Editing an antibody Fv against an actinomycete acyl-CoA thioesterase

A glycine, with no side chain to cover its backbone, lies among strands rich in glutamate and arginine at this site on an actinomycete acyl-CoA thioesterase. All structures and binding effects described here came from a prediction model, not from bench experiments.

Target: MEWIDTDAAGIYHNTTVVRFAEAAEAELMRRYDIPGYFPVAPRVRYEVEFEASIRFGEEVETRVELIRLGRSSMTFGFEVWRSTEDGKPDRRAARGSYVTVHVPDKETGGSAPWPAAWRAALDAAGAAGRAEPDGASAH

Starting Fv: VH: QVQLVQSGAEVKKPGSSVKVSCKASGYTSDYYYINWVRQAPGQGLEWMGRVLLYNGSTDYAEKFKKRVTITADKSTSTAYMELSSLRSEDTAVYYCARQLKFRGYLDYWGQGTLVTVSS VL: EIVLTQSPDFQSVTPKEKVTITCSANSAIFQVYWYQQKPDQSPKLWVHGAGKLASGVPSRFSGSGSGTDFTLTINSLEAEDAATYYCHHDSETSSTFGGGTKVEIK

Co-folded model of the target and the binder:
């Protein structure tokens, strides 16, 4: 698990936090060599708790972790921290989680297991724990 | 379904130590804290500390920092709280409670463990 | 360090009347969480972030507030609502509870 530094996007809105998390997720997938992930991984649920304001001009640091690797879904946890110019975070501004689902063919629309190569790459990196049986998506 | 099951009641003498266990079941991710919260008879809830199951990292309340040790065994999904140098005012029910790492609230609580410290 | 002060410590309220419980923080925070505890039982999560009721909590309960002042409201008190209620704040390295508010039926 690794954290990624991103610049502040300005005024603190719900959609801004989602963009921060997805930028960090994109870097995570690049580091694990999982190309072509986003077009086949629609977001199906977000839960976010805001804990502090981010002022204009403040840098943010977004940390994303893969906390569950399911058969056809992934659950990510994230935190958004305010950072000083020295790169040191002083306050957590938001935390939350979200779920993506593997939909390889938008015309059929059904979910499918993640490609074996992607699972192997994530397992080798020591990402998330093992898949839980059906029913976990009720969260 | 998520369940937290704690070890049984204990009677201890002043100056001794107690170790309470809390086993989580029904959840396969390790990305959660087990928090320890105590309640003396007729009193409110008092947070003692927590441990993140994933890596064993801990946070302690300043009041208990010198006397409490909280540990986790990831392989058994079990957390432990050890309180040393017991005094009569440590008589309380000790609860464990789960906190998902990316949430602030304590969503599941153990049944509580009564620790009685008597001379 | 965040300190939560609940008030009142105790309320005796006629059935069907409104109950208001306050939780005040010593500095600005975005939310508190609420727990219900009946005698000889473990606390239960009652209200979580943004005023969301935990599963099974009746709609007569609501949580609100921001900054330093937060409230838990019971619109019309029912007998089963007699309990002690605690507010809770979670920070980066610690958690804290308010002192509790005991609600009884008059």
């Amino acid at each position: 698990m690794e954290w990624i530094d991103t610049d502040a996007a300005g005024i603190y809105h719900n959609t801004t936090v989602v963009r921060f998390a997805e930028a960090a997720e994109a870097e995570l997938m690049r580091r694990y060599d999982i190309p072509g992930y986003f077009p086949v991984a629609p977001r199906v649920r977000y839960e976010v708790e805001f804990e502090a304001s981010i002022r204009f001009g403040e840098e943010v640091e977004t940390r994303v972790e893969l906390i569950r690797l399911g058969r056809s879904s992934m659950t990510f946890g994230f935190e958004v921290w305010r950072s000083t110019e020295d790169g040191k975070p002083d306050r957590r501004a938001a935390r939350g989680s979200y779920v993506t689902v593997h939909v390889p063919d938008k015309e059929t629309g059904g979910s499918a297991p993640w490609p074996a190569a992607w699972r192997a790459a994530l397992d080798a990196a020591g990402a998330a724990g093992r898949a839980e049986p059906d029913g976990a998506s009720a969260h | 379904q998520v369940q937290l099951v704690q070890s049984g009641a204990e009677v201890k003498k002043p100056g001794s130590s107690v170790k309470v266990s809390c086993k989580a079941s029904g959840y396969t991710s390790d990305y959660y804290y087990i928090n320890w919260v105590r309640q003396a008879p007729g009193q409110g809830l008092e947070w003692m500390g927590r441990v993140l199951l994933y890596n064993g990292s801990t946070d302690y309340a300043e009041k208990f920092k010198k006397r409490v040790t909280i540990t986790a065994d990831k392989s058994t999904s079990t957390a432990y709280m050890e309180l040393s140098s017991l005094r009569s005012e440590d008589t309380a029910v000790y609860y464990c409670a789960r906190q998902l790492k990316f949430r602030g609230y304590l969503d599941y609580w153990g049944q509580g463990t009564l620790v009685t410290v008597s001379s | 360090e965040i300190v939560l002060t609940q008030s009142p410590d105790f309320q005796s309220v006629t059935p069907k009347e409104k109950v208001t419980i306050t939780c005040s923080a010593n500095s600005a925070i975005f939310q508190v969480y609420w727990y219900q505890q009946k005698p000889d039982q473990s606390p239960k999560l009652w209200v979580h972030g943004a005023g969301k009721l935990a599963s099974g909590v009746p709609s007569r309960f609501s949580g609100s507030g921001s900054g330093t002042d937060f409230t838990l409201t019971i619109n019309s008190l029912e007998a089963e609502d007699a309990a002690t209620y605690y507010c809770h704040h979670d920070s980066e390295t610690s958690s804290t509870f308010g002192g509790g508010t005991k609600v009884e039926i008059k």

H: and L: mark the antibody's heavy and light chains, numbered sequentially, and unprefixed residues belong to the target. Each variant was built on and compared with the best design so far, called the reference.

The first variant was H:Leu106Phe + L:Ser91Arg. H:Leu106, in CDR-H3, had no stable target contact, and L:Ser91, in CDR-L3, only grazed Arg92. The pair was superior by the score and became the reference. H:Phe106 still made no lasting contact, and L:Arg91 sat near the like-charged Arg91, which hardly explains a gain. An indirect effect was possible, since H:Thr28 gained a backbone hydrogen bond to Arg130.

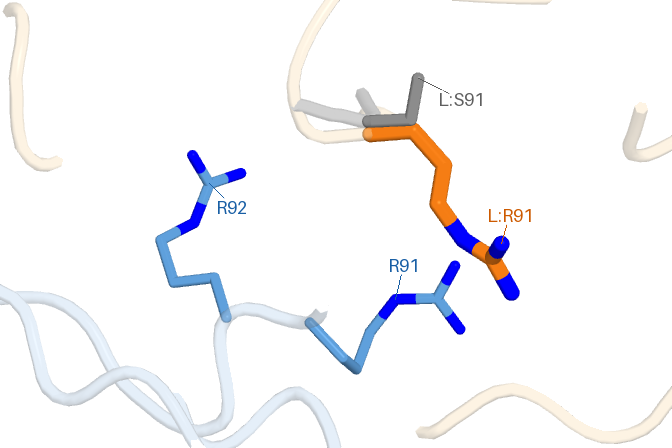
L:Ser91Arg beside Arg91 and Arg92, with the old side chain gray, the new one orange and target residues blue. Each close-up shows one of several predicted models, with close polar atoms joined by dashes; the description keeps to bonds found in a majority of the models.

Next came H:Arg103Phe + L:Phe30Gly. The CDR-H3 arginine had a salt bridge to Glu47 and hydrogen bonds to Arg95 and Ser97, while the CDR-L1 phenylalanine rested on Phe50, Glu51 and Ala52. These edits were predicted to improve binding and were kept. H:Phe103 lay across Glu47, Glu49, Gly96 and Ser97, and L:Gly30 merely brushed the target. H:Phe102 gained a backbone-to-backbone hydrogen bond with Gly96, and L:Lys52 took over the Glu47 salt bridge. A flat ring may have let CDR-H3 settle against the strands, though neither edit was tested alone.

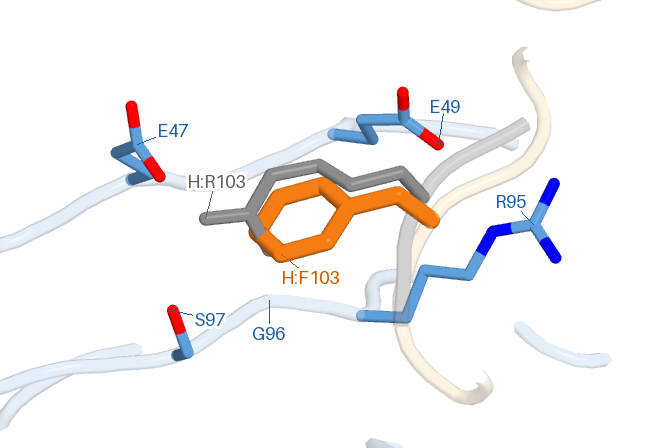
H:Arg103Phe with Glu47, Glu49, Arg95, Gly96 and Ser97.

L:Gly30Lys replaced that glycine, which lightly touched Phe50 and Glu51. The score was essentially level, so the reference stayed. The lysine packed against Phe50, Glu51 and Ala52 and hydrogen-bonded to Ser53, while L:Gln31 lost its packing on Glu49. Extra contact here apparently brought no net benefit.

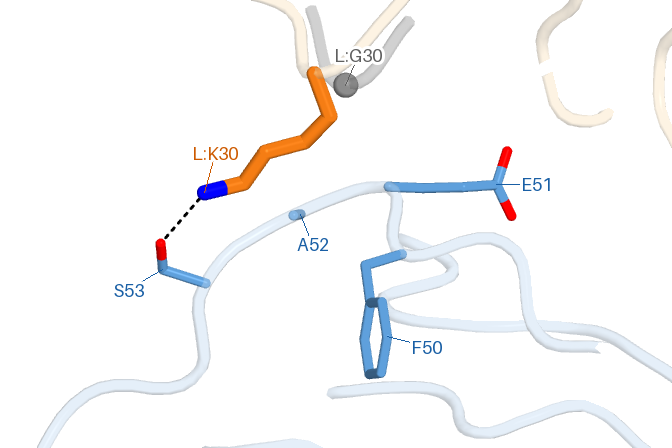
L:Gly30Lys with Phe50, Glu51, Ala52 and Ser53.

H:Phe102Leu + H:Tyr105Asp changed two CDR-H3 residues. H:Phe102 covered Glu65, Ile67, Gly77, Phe78, Glu79 and Gly96, whereas H:Tyr105 just reached Glu49. The variant was far inferior by the score. It had no reliable placement on the target. Leucine may have filled the ring's space poorly, and aspartate near Glu49 could have added repulsion.

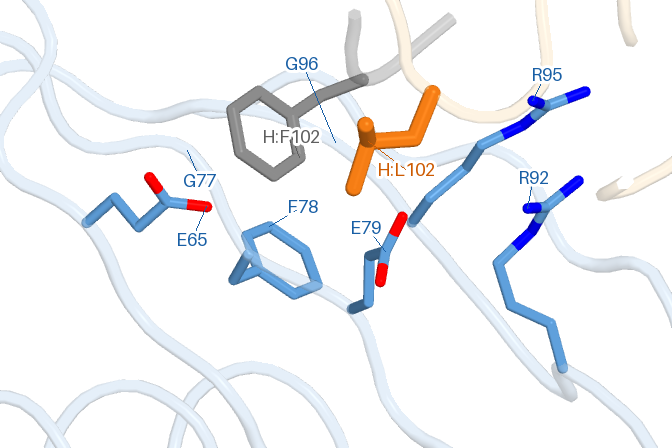
H:Phe102Leu overlaid on the earlier pose, with Glu65, Gly77, Phe78, Glu79 and Gly96.

H:Phe102Tyr, on its own, added a hydroxyl to the ring lying over Gly77 and Gly96. It was predicted to impair binding severely. The model could not dock it with confidence. The patch probably lacked either room or a bonding partner for the hydroxyl.

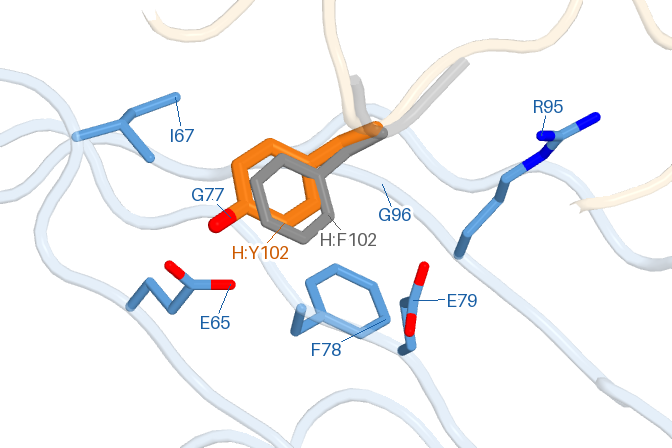
H:Phe102Tyr overlaid on the earlier pose, with Glu65, Ile67, Gly77, Glu79 and Gly96.

H:Phe102Trp + L:Gly30Ser enlarged the same ring and gave a side chain to the glycine near Phe50 and Glu51. This variant was inferior by the score. Tryptophan kept most of the packing but lost that on Glu79 and the backbone bond to Gly96. The serine touched Glu51, and H:Lys101 paired with Glu79. Since position 30 had tolerated lysine, the bulkier ring was the likelier cause.

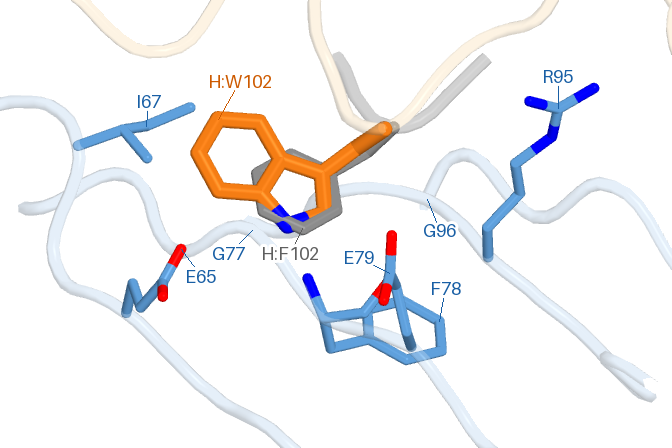
H:Phe102Trp with Glu65, Ile67, Gly77, Phe78, Glu79 and Gly96.

In H:Asp30Ser + H:Phe102Tyr, a CDR-H1 aspartate that skimmed Arg130 changed along with the ring over the glycines. Predicted binding was greatly impaired. No dependable pose emerged, as with tyrosine alone, so the serine offered no rescue.

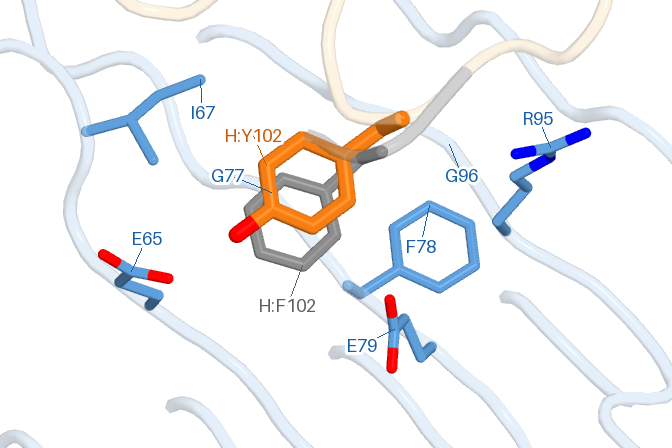
H:Phe102Tyr with Ile67, Gly77, Phe78 and Gly96.

H:Asp30Asn + H:Phe102Val again altered the light contact with Arg130 and the ring spanning Ile67 to Gly96. By the score, it was much inferior. Valine reached only Gly77, and the asparagine held no contact. The Fv shifted, bringing H:Tyr31 and H:Tyr54 onto Met1 and breaking the H:Lys101 salt bridge to Glu65. Valine was probably too short to anchor the loop.

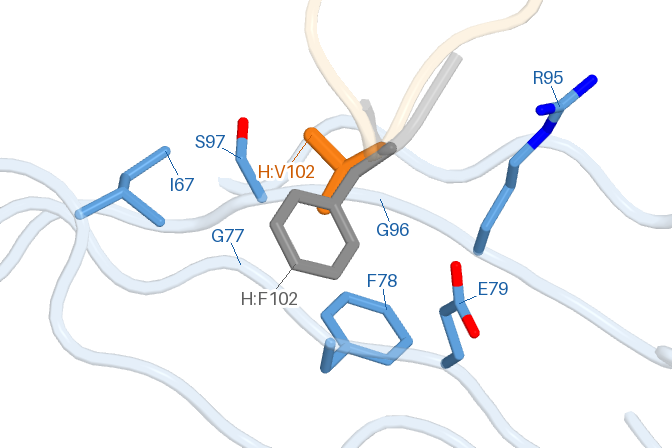
H:Phe102Val with Ile67, Gly77, Phe78, Glu79 and Gly96.

H:Phe102Gln + H:Phe103Trp replaced the neighbouring rings that met at Gly96, one extending to Ile67 and the other to Glu47 and Glu49. The model predicted a large impairment of binding. Glutamine packed only on Gly96, although tryptophan covered Glu47, Val48, Glu49 and Gly96. The pose moved, H:Lys101 swapped Glu65 for Glu79, and H:Gly104 lost its backbone bond to Glu49. A flexible polar chain likely substituted badly for a ring, leaving the tryptophan's own effect unclear.

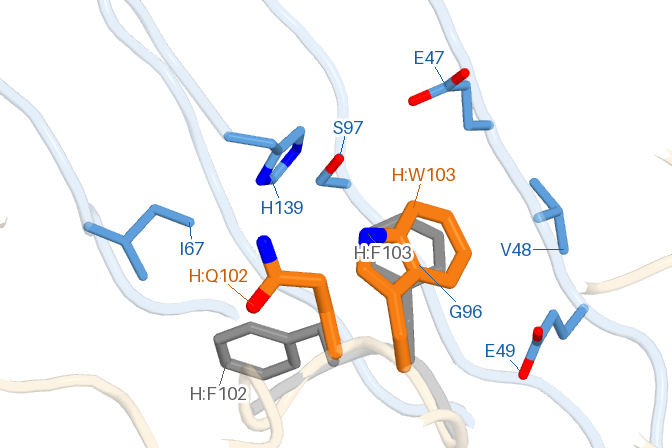
H:Phe102Gln + H:Phe103Trp with Glu47, Val48, Glu49, Ile67, Gly96 and Ser97.

H:Tyr31Asp + H:Phe102Leu edited two aromatics that both leaned on Ile67. The result was far inferior by the score. Its position on the target was uncertain. Beyond the loss of the ring at 102, aspartate would plausibly suit neither the hydrophobic Ile67 nor the nearby Glu65.

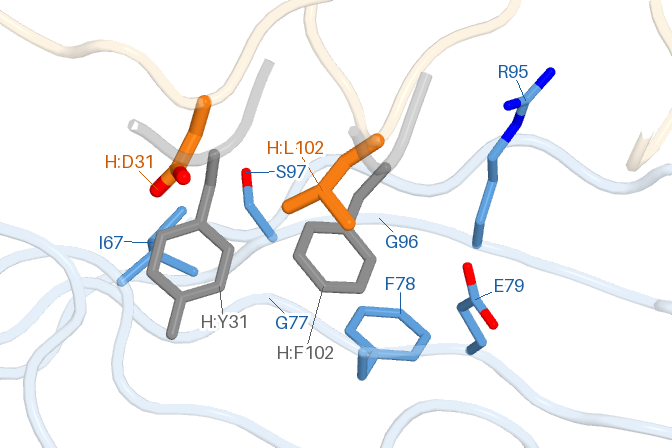
H:Tyr31Asp + H:Phe102Leu with Ile67, Gly77, Phe78, Glu79 and Gly96.

H:Tyr31Phe + L:Arg91Ser removed the hydroxyl from the ring on Ile67 and reverted the arginine near Arg91. Predicted binding was about unchanged, and the reference was retained. H:Phe31 packed on Ile67 and Gly129, the serine again grazed Arg92, and L:Gly30 gained a backbone bond with Glu51. Unless the edits offset each other, neither the hydroxyl nor the arginine mattered much.

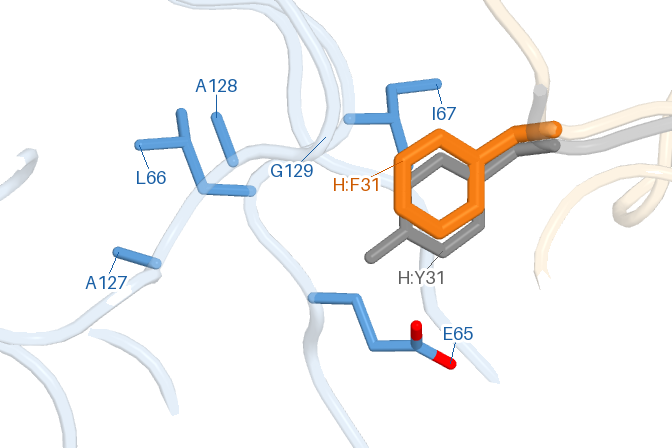
H:Tyr31Phe with Glu65, Leu66, Ile67 and Gly129.

H:Phe102Ile + L:Gly30Ala changed the ring over Gly77 and Gly96 and the glycine at the edge of Phe50 and Glu51. It was predicted to impair binding sharply. Isoleucine touched Gly77, Gly96 and Ser97 but missed Glu65, Ile67, Phe78 and Glu79, and the alanine met Glu51. H:Lys101 again left Glu65 for Glu79. Hydrophobicity without a flat face seemed insufficient at 102.

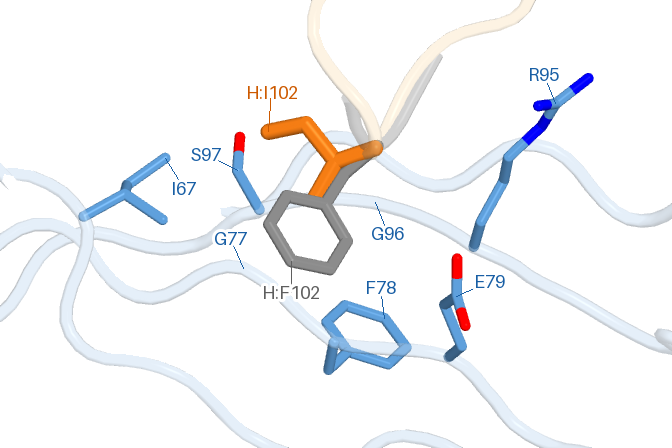
H:Phe102Ile with Ile67, Gly77, Phe78, Glu79, Gly96 and Ser97.

H:Phe103Leu + L:Glu92Ser altered the ring across Glu47 and Glu49 and a CDR-L3 glutamate that packed on Trp81 and Arg92, salt-bridged Arg91 and bonded to the Arg92 backbone. The score put it far below the reference. Both replacements made only glancing contact, the pose slid, and H:Tyr31 came off Ile67. Losing either anchor could have been responsible.

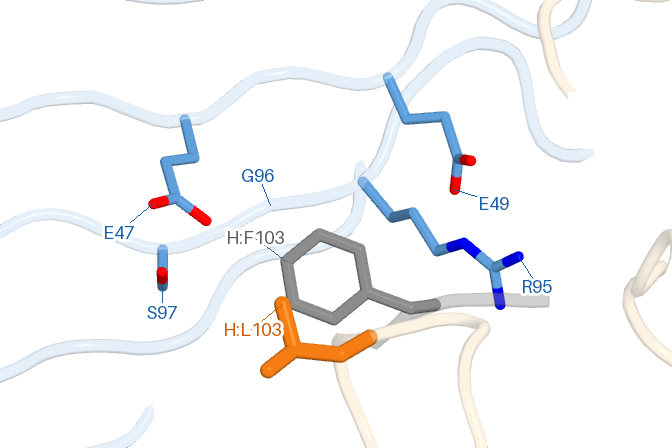
H:Phe103Leu with Glu47, Glu49, Arg95, Gly96 and Ser97.

H:Tyr32Phe took the hydroxyl off a CDR-H1 residue with no persistent target contact. It was predicted to improve binding and became the reference. The phenylalanine made no steady contact either, but H:Gly26 and H:Tyr27 gained backbone hydrogen bonds to Glu132, and H:Tyr27 packed on Ala131, while the L:Lys52 salt bridge to Glu47 disappeared. The edit may have reshaped CDR-H1 to lie along this target loop.

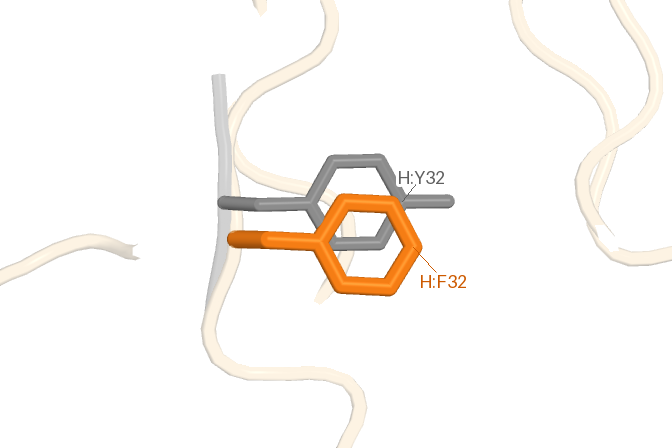
H:Tyr32Phe, with no target residue near enough to draw.

H:Tyr27His + L:Asp90Asn changed the tyrosine on Ala131 and Glu132 and the CDR-L3 aspartate paired with Arg95. This variant was greatly inferior by the score. No trustworthy pose was found. Asparagine could not keep the salt bridge, and histidine may have packed less well, but their shares could not be separated.

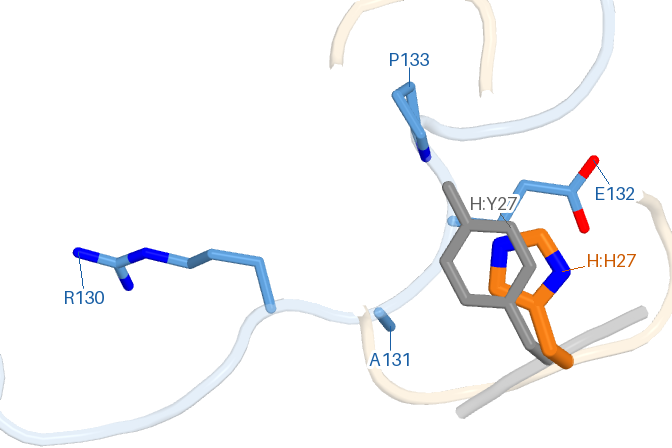
H:Tyr27His overlaid on the earlier pose, with Arg130, Ala131, Glu132 and Pro133.

The best design overall carried H:Tyr32Phe + H:Arg103Phe + H:Leu106Phe + L:Phe30Gly + L:Ser91Arg. It was far superior to the start by the score, with a confidently predicted interface.

Final Fv: VH: QVQLVQSGAEVKKPGSSVKVSCKASGYTSDYFYINWVRQAPGQGLEWMGRVLLYNGSTDYAEKFKKRVTITADKSTSTAYMELSSLRSEDTAVYYCARQLKFFGYFDYWGQGTLVTVSS VL: EIVLTQSPDFQSVTPKEKVTITCSANSAIGQVYWYQQKPDQSPKLWVHGAGKLASGVPSRFSGSGSGTDFTLTINSLEAEDAATYYCHHDRETSSTFGGGTKVEIK

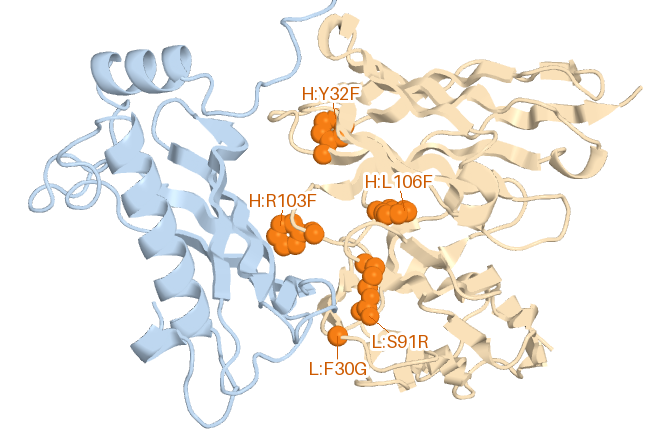
The final complex, with the target pale blue, the binder pale orange and side chains that differ from the start as orange spheres.

Above all, the predictions favored phenylalanine at H:102, covering Gly77 and Gly96, where the missing side chains presumably leave room for a flat ring. Every variant replacing it fared worse, with tryptophan costing least, so hydroxyl-bearing, aliphatic and polar substitutes are best avoided. They also favored a second phenylalanine at H:103 across Glu47 and Glu49, an aromatic at H:31 against Ile67, and H:Tyr27 along Ala131 and Glu132, supported indirectly by H:Phe32.

Around that core, the favored designs matched charges, with H:Lys101 on Glu65, L:Asp90 on Arg95 and L:Glu92 on Arg91. Removing those acids or adding aspartate near the target's glutamates looked risky, although such edits were only tested in pairs. L:30 and L:91 appeared permissive, so the predictions favor varying those positions while preserving the aromatic core and its flanking salt bridges.